The target was the SpoIIAA-like protein from Tropicimonas, possibly a single domain of it.

Target sequence: MPCPFRIHEDLHLLRVRYEGNVTLEEHRALETNIIAEPAFRVDLMRLSDCSRLTETDLGLTDFMPFLDRLQARVAGVEGRIRWAILAPSDLSYGMAHMWRSLLESSPTFDVRIFSDVEELLEFLDLDRPGMAEMLELDHGPTSA

Starting binder, a 74-residue minibinder: SRRRRIIRELFDRIQEAKEEPEVSLEEILRLARAVERARPYLTARLYEYAVAGVVILLAKYERQQAAARRRGRR

The predicted pose of the binder on its target:
Amino acid sequence: MPCPFRIHEDLHLLRVRYEGNVTLEEHRALETNIIAEPAFRVDLMRLSDCSRLTETDLGLTDFMPFLDRLQARVAGVEGRIRWAILAPSDLSYGMAHMWRSLLESSPTFDVRIFSDVEELLEFLDLDRPGMAEMLELDHGPTSA
Amino acid sequence: SRRRRIIRELFDRIQEAKEEPEVSLEEILRLARAVERARPYLTARLYEYAVAGVVILLAKYERQQAAARRRGRR
């Protein structure tokens, strides 16, 4: 199952959705496909939507080559890159914490974990009407 | 649910310790025991993620100890 993604140039945002069972092979393919996009920029804000993740074989050692490549790509970036991880399930929460720990080894990333879409949007400065629907972050919030 | 709260509290405790300017070996050992006490509520994958968090804290502690030894040589 692929990990769909979209670059929103007008928002300076790379959005990735992790769905179902995410394997190391799929994650490597995702990275390759993202870098190949004409709209890709190394300093894009990032949103990792793990709300539909149900299974993964990704562990600590599987991320290390990805982390090395990522750090090399952002070595020249001035400032911080915001990275929001939406992790409402137990599995996604544990994975997100491991991810955050590894990503924060780089001073370039400001990585934060959310269960609440509205807080996530505020962190990214995207808390505007209709944004959750546009970014496909919820199919039916029960909000009051 | 109770399981969900236990898992979330475990990971939150590990993250809070990581965010402190310094971490003690005693705190790391308490967290390691908390991971083991939580084990019946964890899938194998979640257990590995929690252990990774504690390993990262131990690495931070060792860096602090190395820095303190350099300062104490004066």

All structures and outcomes described here came from computation, and no affinity was measured.

The first round put alanine in place of Leu46, which lay in the binder's third helix against the target's Asp90. Predicted affinity fell far below that of the starting design, which remained the reference. No reliable bound arrangement emerged. The leucine probably filled a space at the interface that a methyl group could not.

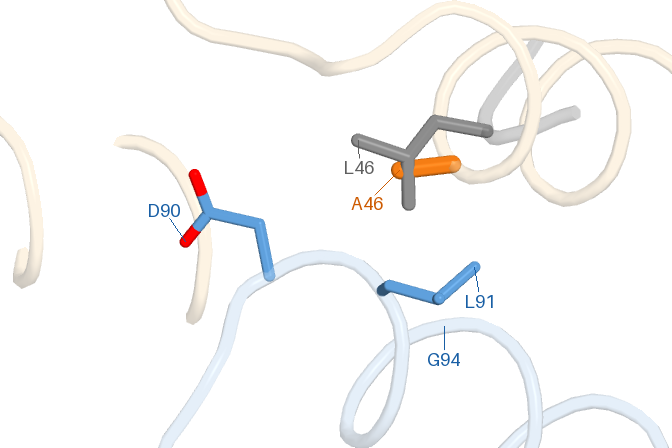
Alanine in place of binder Leu46 near target Asp90, Leu91 and Gly94, with the old side chain gray, the new one orange and target residues blue. These views use one predicted model apiece and draw its polar contacts as dashes; a bond that most other predictions lack is treated as absent in the text.

Round 2 combined glutamine in place of Ile7, in the binder's first helix, with phenylalanine in place of Leu46. Both original side chains rested on the target's Asp90. After these replacements, the binder was predicted to bind far more loosely, and it could not be placed with confidence. Added polarity at position 7 or a poorly fitting ring at position 46 could have been responsible.

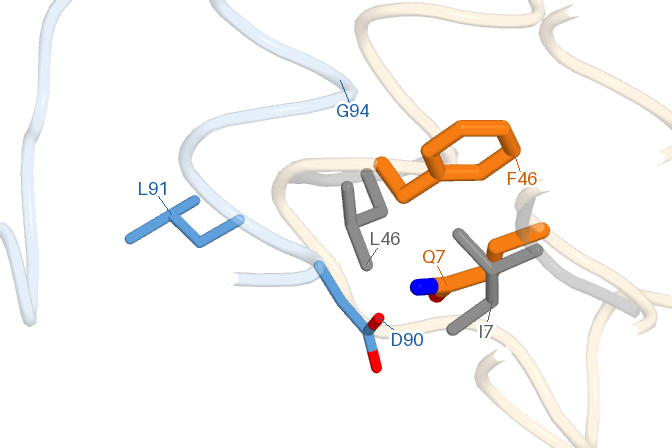
Glutamine in place of Ile7 and phenylalanine in place of Leu46, overlaid on the earlier pose, with target Asp90, Leu91 and Gly94.

Round 3 introduced isoleucine in place of Val23 and methionine in place of Leu42, two binder loop residues without stable target contacts. With both made, the binder was expected to bind the target less well, and they were dropped. Neither new residue engaged the target, so the contacts offered no explanation.

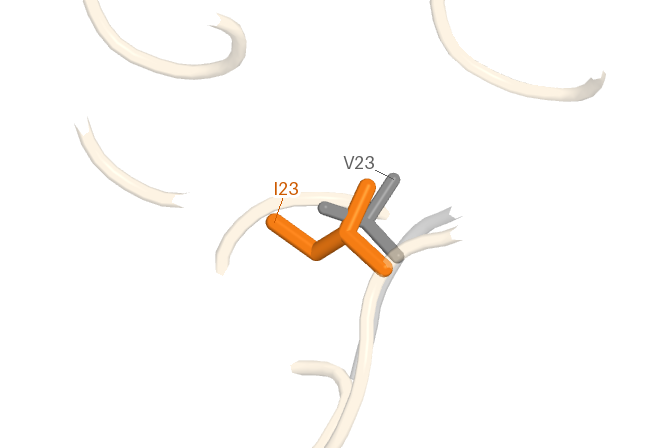
Isoleucine in place of binder Val23, with no target residue near enough to draw.

Round 4 put phenylalanine in place of Gln15, a first-helix residue lying against the target's His97 and Arg100. This variant gained predicted affinity and became the reference. The ring kept both contacts and also reached the target's Ser101. Elsewhere, binder Ile56 met target Leu60, while binder Glu19 lost its salt bridge to Arg100. A larger nonpolar side chain probably covered this stretch of target helix better than an amide did.

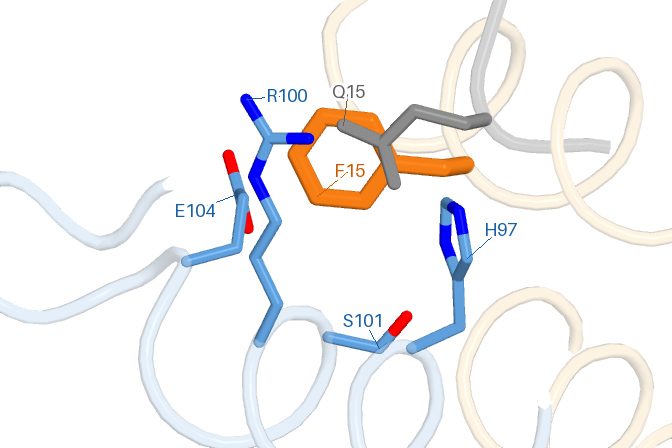
Phenylalanine in place of binder Gln15, beside target His97, Arg100, Ser101 and Glu104.

Round 5 placed aspartate at the same site, in place of Phe15 and its contacts with the target's His97, Arg100 and Ser101. The prediction put this variant far below the reference. Asp15 still touched His97, and both it and binder Glu19 formed salt bridges with Arg100. Binder Arg45 gained a hydrogen bond to the backbone of target Asp57, but the contacts of position 15 with Ser101 and of Ile56 with Leu60 disappeared. Charge pairing apparently could not make up for the lost nonpolar surface.

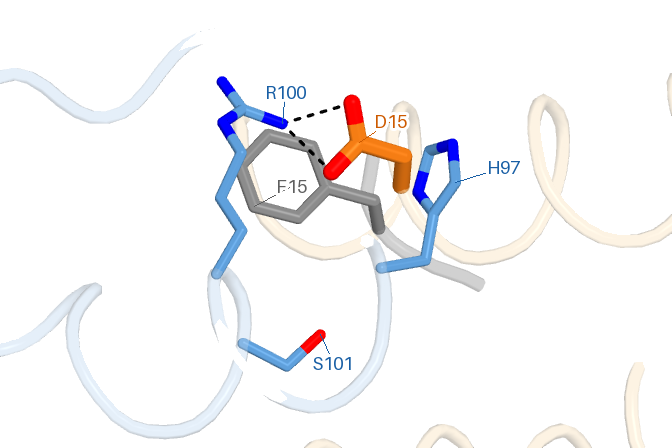
Aspartate in place of binder Phe15, beside target His97, Arg100 and Ser101.

Round 6 put glutamine in place of Phe11, which extended from the binder's first helix onto the target's Tyr93, Gly94 and His97. Modelled affinity decreased sharply relative to the reference, and no dependable complex was obtained. Glycine leaves a shallow hollow on a helix surface, and a flat, nonpolar ring probably fitted the one at Gly94 much better than a flexible, polar chain.

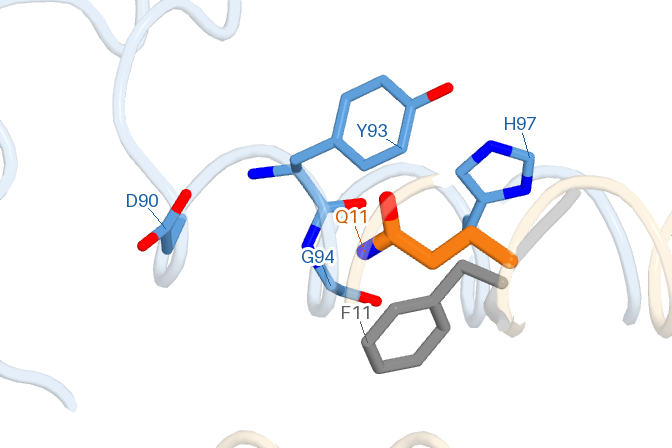
Glutamine in place of binder Phe11, overlaid on the earlier pose near target Asp90, Tyr93, Gly94 and His97.

Round 7 paired glutamine in place of Arg4 with leucine in place of Phe15. In the reference, Arg4 only grazed the target's Pro88, Asp90 and Ser115, while Phe15 covered His97, Arg100 and Ser101. After both replacements, the binder was predicted to bind about as before, and the reference was retained. Gln4 remained marginal. Leu15 held His97 and Arg100 but not Ser101, and binder Ile56 lost target Leu60. Unless the replacements offset each other, position 15 seemed to need nonpolar bulk more than aromaticity.

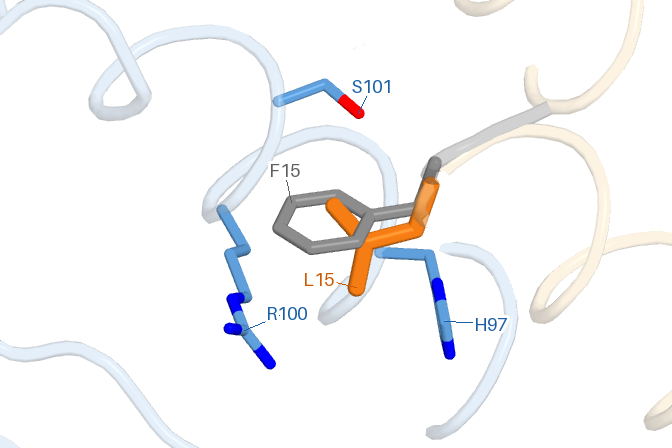
Leucine in place of binder Phe15, beside target His97, Arg100 and Ser101.

Round 8 put glutamate in place of Arg8. This first-helix arginine lay against the target's Tyr93 and formed hydrogen bonds with Ser115 and the backbone of Pro88. With the replacement made, the binder was expected to bind much less well. Glu8 retained only the Tyr93 contact. A carboxylate cannot donate a hydrogen bond to a backbone carbonyl, and its charge was probably also unwelcome near the target's Asp90.

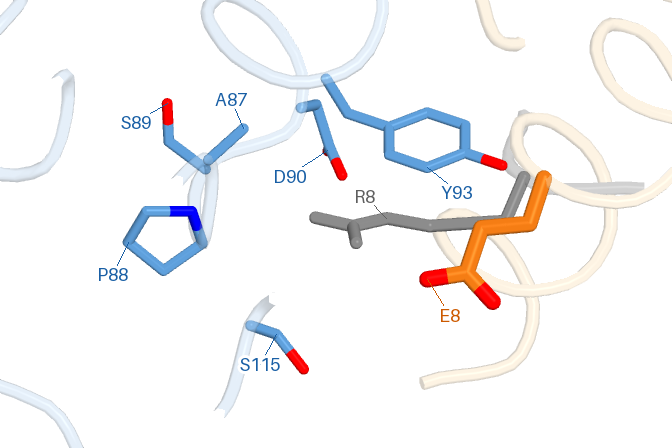
Glutamate in place of binder Arg8, near target Pro88, Asp90, Tyr93 and Ser115.

Round 9 combined histidine in place of Phe11, on the target's Tyr93, Gly94 and His97, with lysine in place of Ile56, which reached from the third helix to the target's Leu60, Ser101 and Leu102. The variant lost a great deal of predicted affinity, and its position on the target was uncertain. A smaller, polar ring at one site and a charge beside two leucines at the other were both plausible causes.

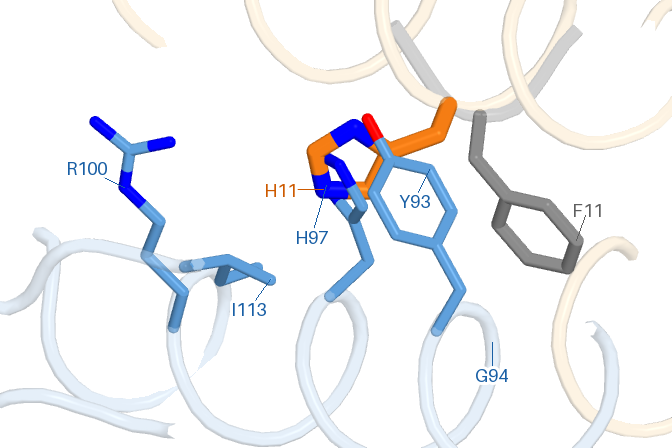
Histidine in place of binder Phe11, overlaid on the earlier pose near target Tyr93, Gly94, His97 and Arg100.

Round 10 put methionine in place of Phe11, again changing the side chain over the target's Tyr93, Gly94 and His97. The calculation placed it far below the reference. Met11 touched the same residues, and binder Arg45 gained a hydrogen bond to the backbone of target Asp57, although Phe15 lost target Ser101. Hydrophobicity alone thus seemed insufficient at position 11, where the breadth and rigidity of the phenyl ring probably mattered too.

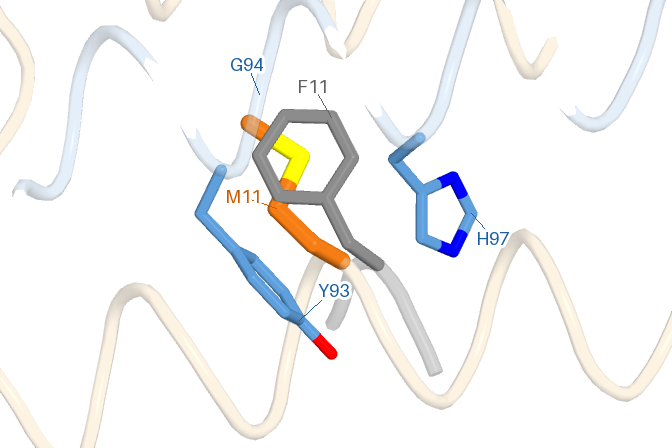
Methionine in place of binder Phe11, beside target Tyr93, Gly94 and His97.

Round 11 put proline in place of Glu19, a first-helix residue that only brushed the target's Arg100. Predicted affinity roughly matched that of the reference, which was kept. Pro19 made no lasting target contact. Binder Phe15 traded Arg100 for Met98 on the target and Arg45 bonded to the Asp57 backbone, while Arg8 lost Ser115 and Phe11 lost His97. Proline usually disrupts helices, but was perhaps tolerated because position 19 lay near the end of one, at the edge of the interface.

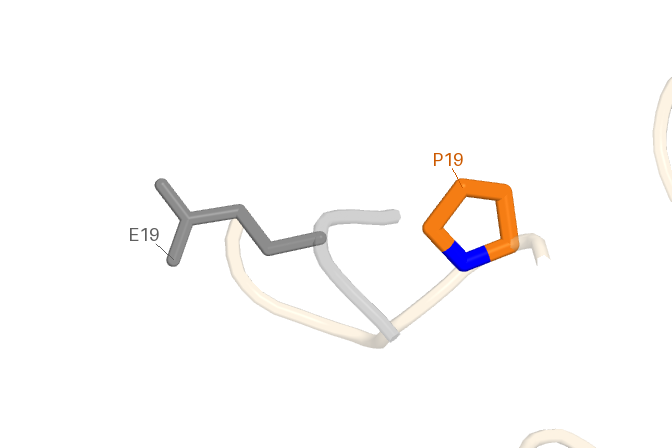
Proline in place of binder Glu19, with the old binder overlaid on the new pose and no target residue near enough to draw.

Round 12 introduced arginine in place of Ile7, next to the target's Asp90, and valine in place of Tyr49. That third-helix tyrosine lay across the target's Gly94, Met95 and Met98 and formed a hydrogen bond with the Leu58 backbone. After these replacements, the binder was predicted to bind far more weakly, and no trustworthy complex was found. Valine may have left the methionine surface uncovered, or arginine may have fitted poorly despite the nearby acid; the effects could not be separated.

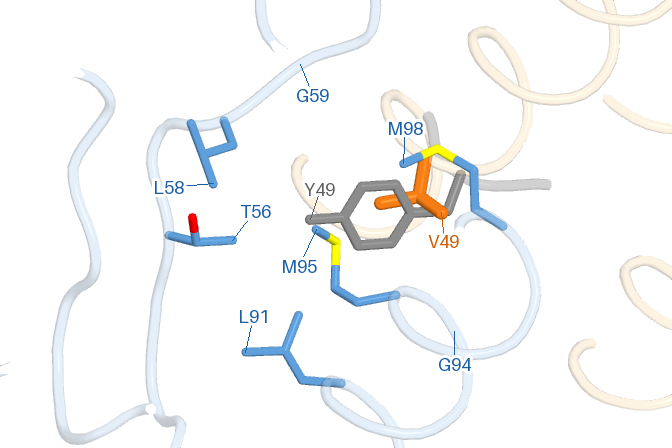
Valine in place of binder Tyr49, near target Leu58, Gly94, Met95 and Met98.

Round 13 put arginine in place of Lys18, which touched the target's Ser101 from the binder's first helix. With this replacement, the binder was expected to bind about equally well, and the reference was unchanged. Arg18 lay against Ser101 and Glu104, forming a hydrogen bond with the backbone of the former and a salt bridge with the latter. These polar interactions may have been too exposed to water to add much.

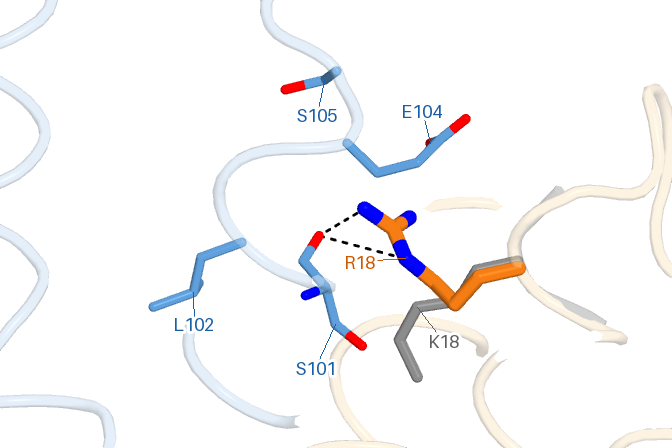
Arginine in place of binder Lys18, beside target Ser101, Leu102, Glu104 and Ser105.

Round 14 combined threonine in place of Ser24, in a binder loop, with alanine in place of Leu29, in the second helix. Neither original residue had a persistent target contact. The variant gained predicted affinity and became the reference, carrying both replacements forward alongside Phe15. The new residues did not engage the target either, so the gain was unexplained by contacts and could not be assigned to one of them.

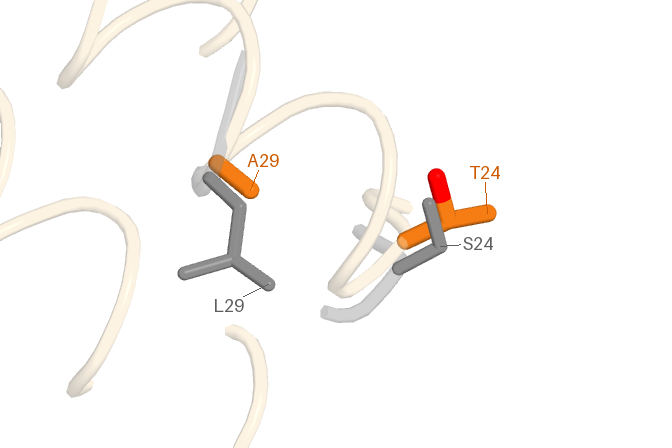
Threonine in place of binder Ser24 and alanine in place of Leu29, with no target residue near enough to draw.

Round 15 paired arginine in place of Phe11, over the target's Tyr93, Gly94 and His97, with asparagine in place of Glu19, which only skimmed the target's Arg100 and Glu104. The prediction ranked the variant far beneath the reference and left its placement unresolved. Arg11 was the likelier cause, since position 19 had tolerated proline whereas single replacements of Phe11 had been costly.

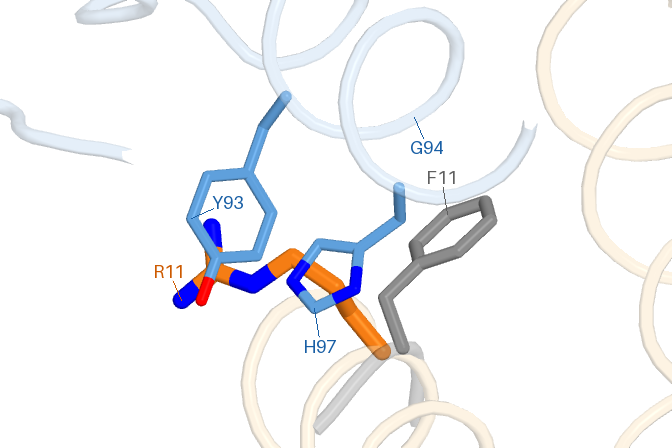
Arginine in place of binder Phe11, overlaid on the earlier pose near target Tyr93, Gly94 and His97.

Round 16 put valine in place of Lys18, which in the current reference rested on the target's Glu104. Modelled affinity increased greatly, and this variant became the reference. Val18 contacted both Ser101 and Glu104, and binder Val55 came against target Leu60. Given that arginine had brought no clear benefit, a compact nonpolar side chain probably seated this end of the interface more closely than a long, charged one.

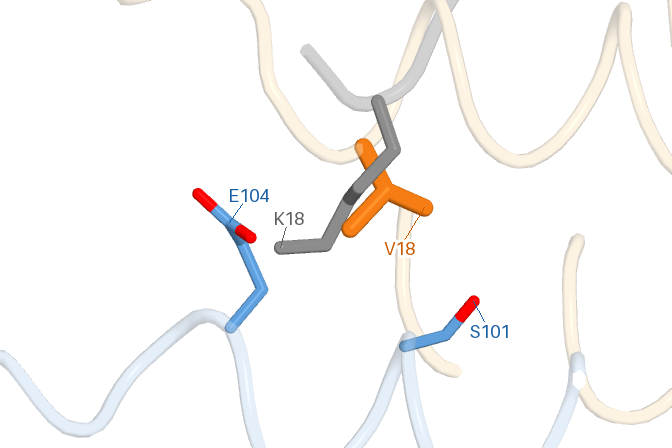
Valine in place of binder Lys18, beside target Ser101 and Glu104.

Round 17 put phenylalanine in place of Tyr49, removing the hydroxyl from a residue that bonded to the target's Leu58 backbone and covered Gly94, Met95 and Met98. After this replacement, the binder was predicted to bind much as before, and the reference kept its tyrosine. Phe49 lost the hydrogen bond but preserved the other contacts, suggesting that the ring supplied most of this position's contribution.

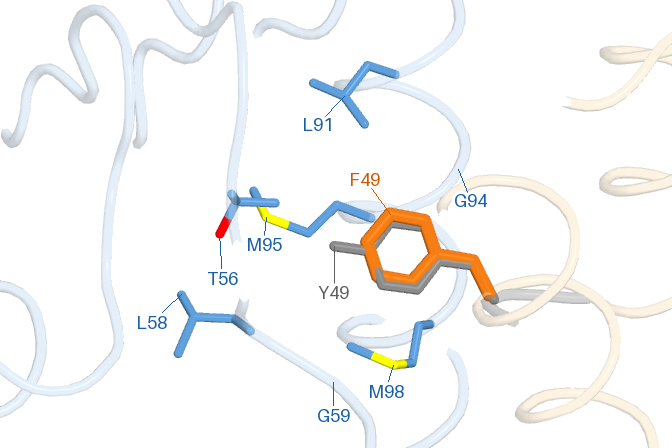
Phenylalanine in place of binder Tyr49, near target Leu58, Gly94, Met95 and Met98.

Round 18 put lysine in place of Phe11, whose ring still sat on the target's Tyr93, Gly94 and His97. With lysine there, the binder was expected to bind far less well, and no credible bound arrangement was obtained. As with the other replacements here, losing the broad nonpolar ring was the probable cause, perhaps compounded by burying a charge.

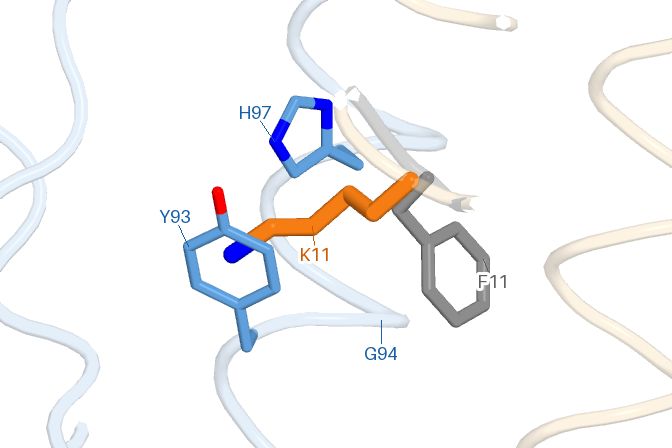
Lysine in place of binder Phe11, overlaid on the earlier pose near target Tyr93, Gly94 and His97.

Round 19 put leucine in place of Ala52, a third-helix residue against the target's Leu60 and Met98. The variant lost much of its predicted affinity and was not retained. Leu52 touched the same residues, but binder Val55 no longer reached Leu60. The larger side chain probably held the helix away from the target, despite suiting its nonpolar chemistry.

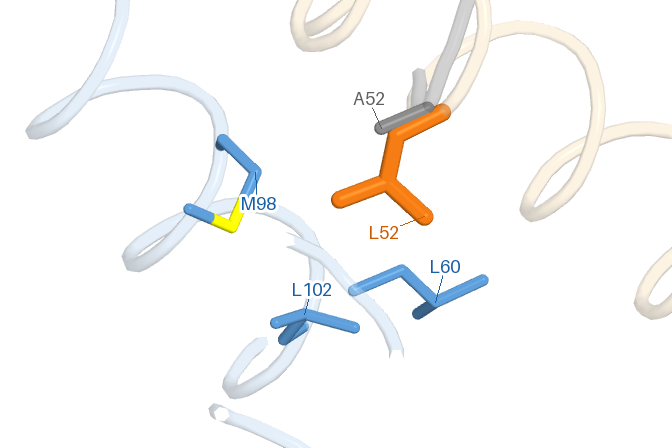
Leucine in place of binder Ala52, beside target Leu60, Met98 and Leu102.

The best design overall was that of round 16, with phenylalanine in place of Gln15, valine in place of Lys18, threonine in place of Ser24 and alanine in place of Leu29. It was predicted to bind far better than the starting design, through a confidently modelled interface.

Final binder sequence: SRRRRIIRELFDRIFEAVEEPEVTLEEIARLARAVERARPYLTARLYEYAVAGVVILLAKYERQQAAARRRGRR

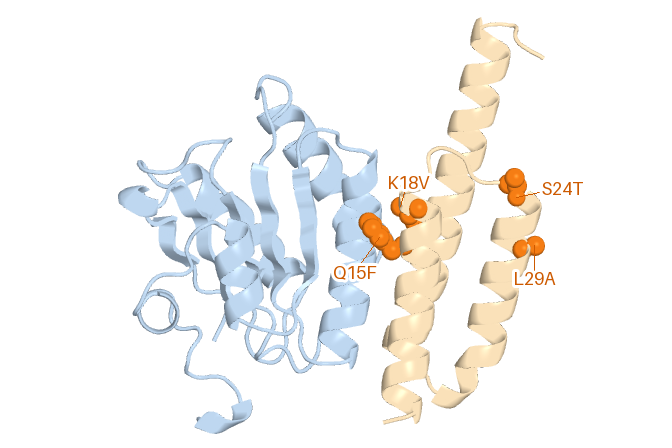
The final complex, with the target pale blue, the binder pale orange and the side chains that differ from the start as orange spheres.

Overall, the predictions favored close nonpolar packing by the binder's first and third helices along the target helix running from Asp90 to Ser105. They favored phenylalanine at binder position 11, over target Tyr93, Gly94 and His97, and an aromatic ring at 49, over Met95 and Met98, with the hydroxyl optional. Position 15 suited a large nonpolar residue against His97 and Arg100, and position 18 a compact one against Ser101 and Glu104. Leucine was preferred at 46, beside Asp90, and the small alanine at 52, against Leu60 and Met98. The clearest polar preference was arginine over glutamate at position 8, where it bonded to the target's Pro88 backbone and Ser115 and, in the final design, paired with Asp90.

Binder Ile7 and Ile56 appeared worth keeping, although each was changed only alongside another residue, and the contacts of Asp12, Arg45 and Val55 went untested. Positions 4 and 19 seemed tolerant, and the benefit of Thr24 with Ala29 remained unexplained. The predictions disfavored every replacement tried at Phe11, acidic residues at 8 and 15, alanine at 46 and added bulk at 52, and they gave no clear reward for new salt bridges to the target's Arg100 or Glu104.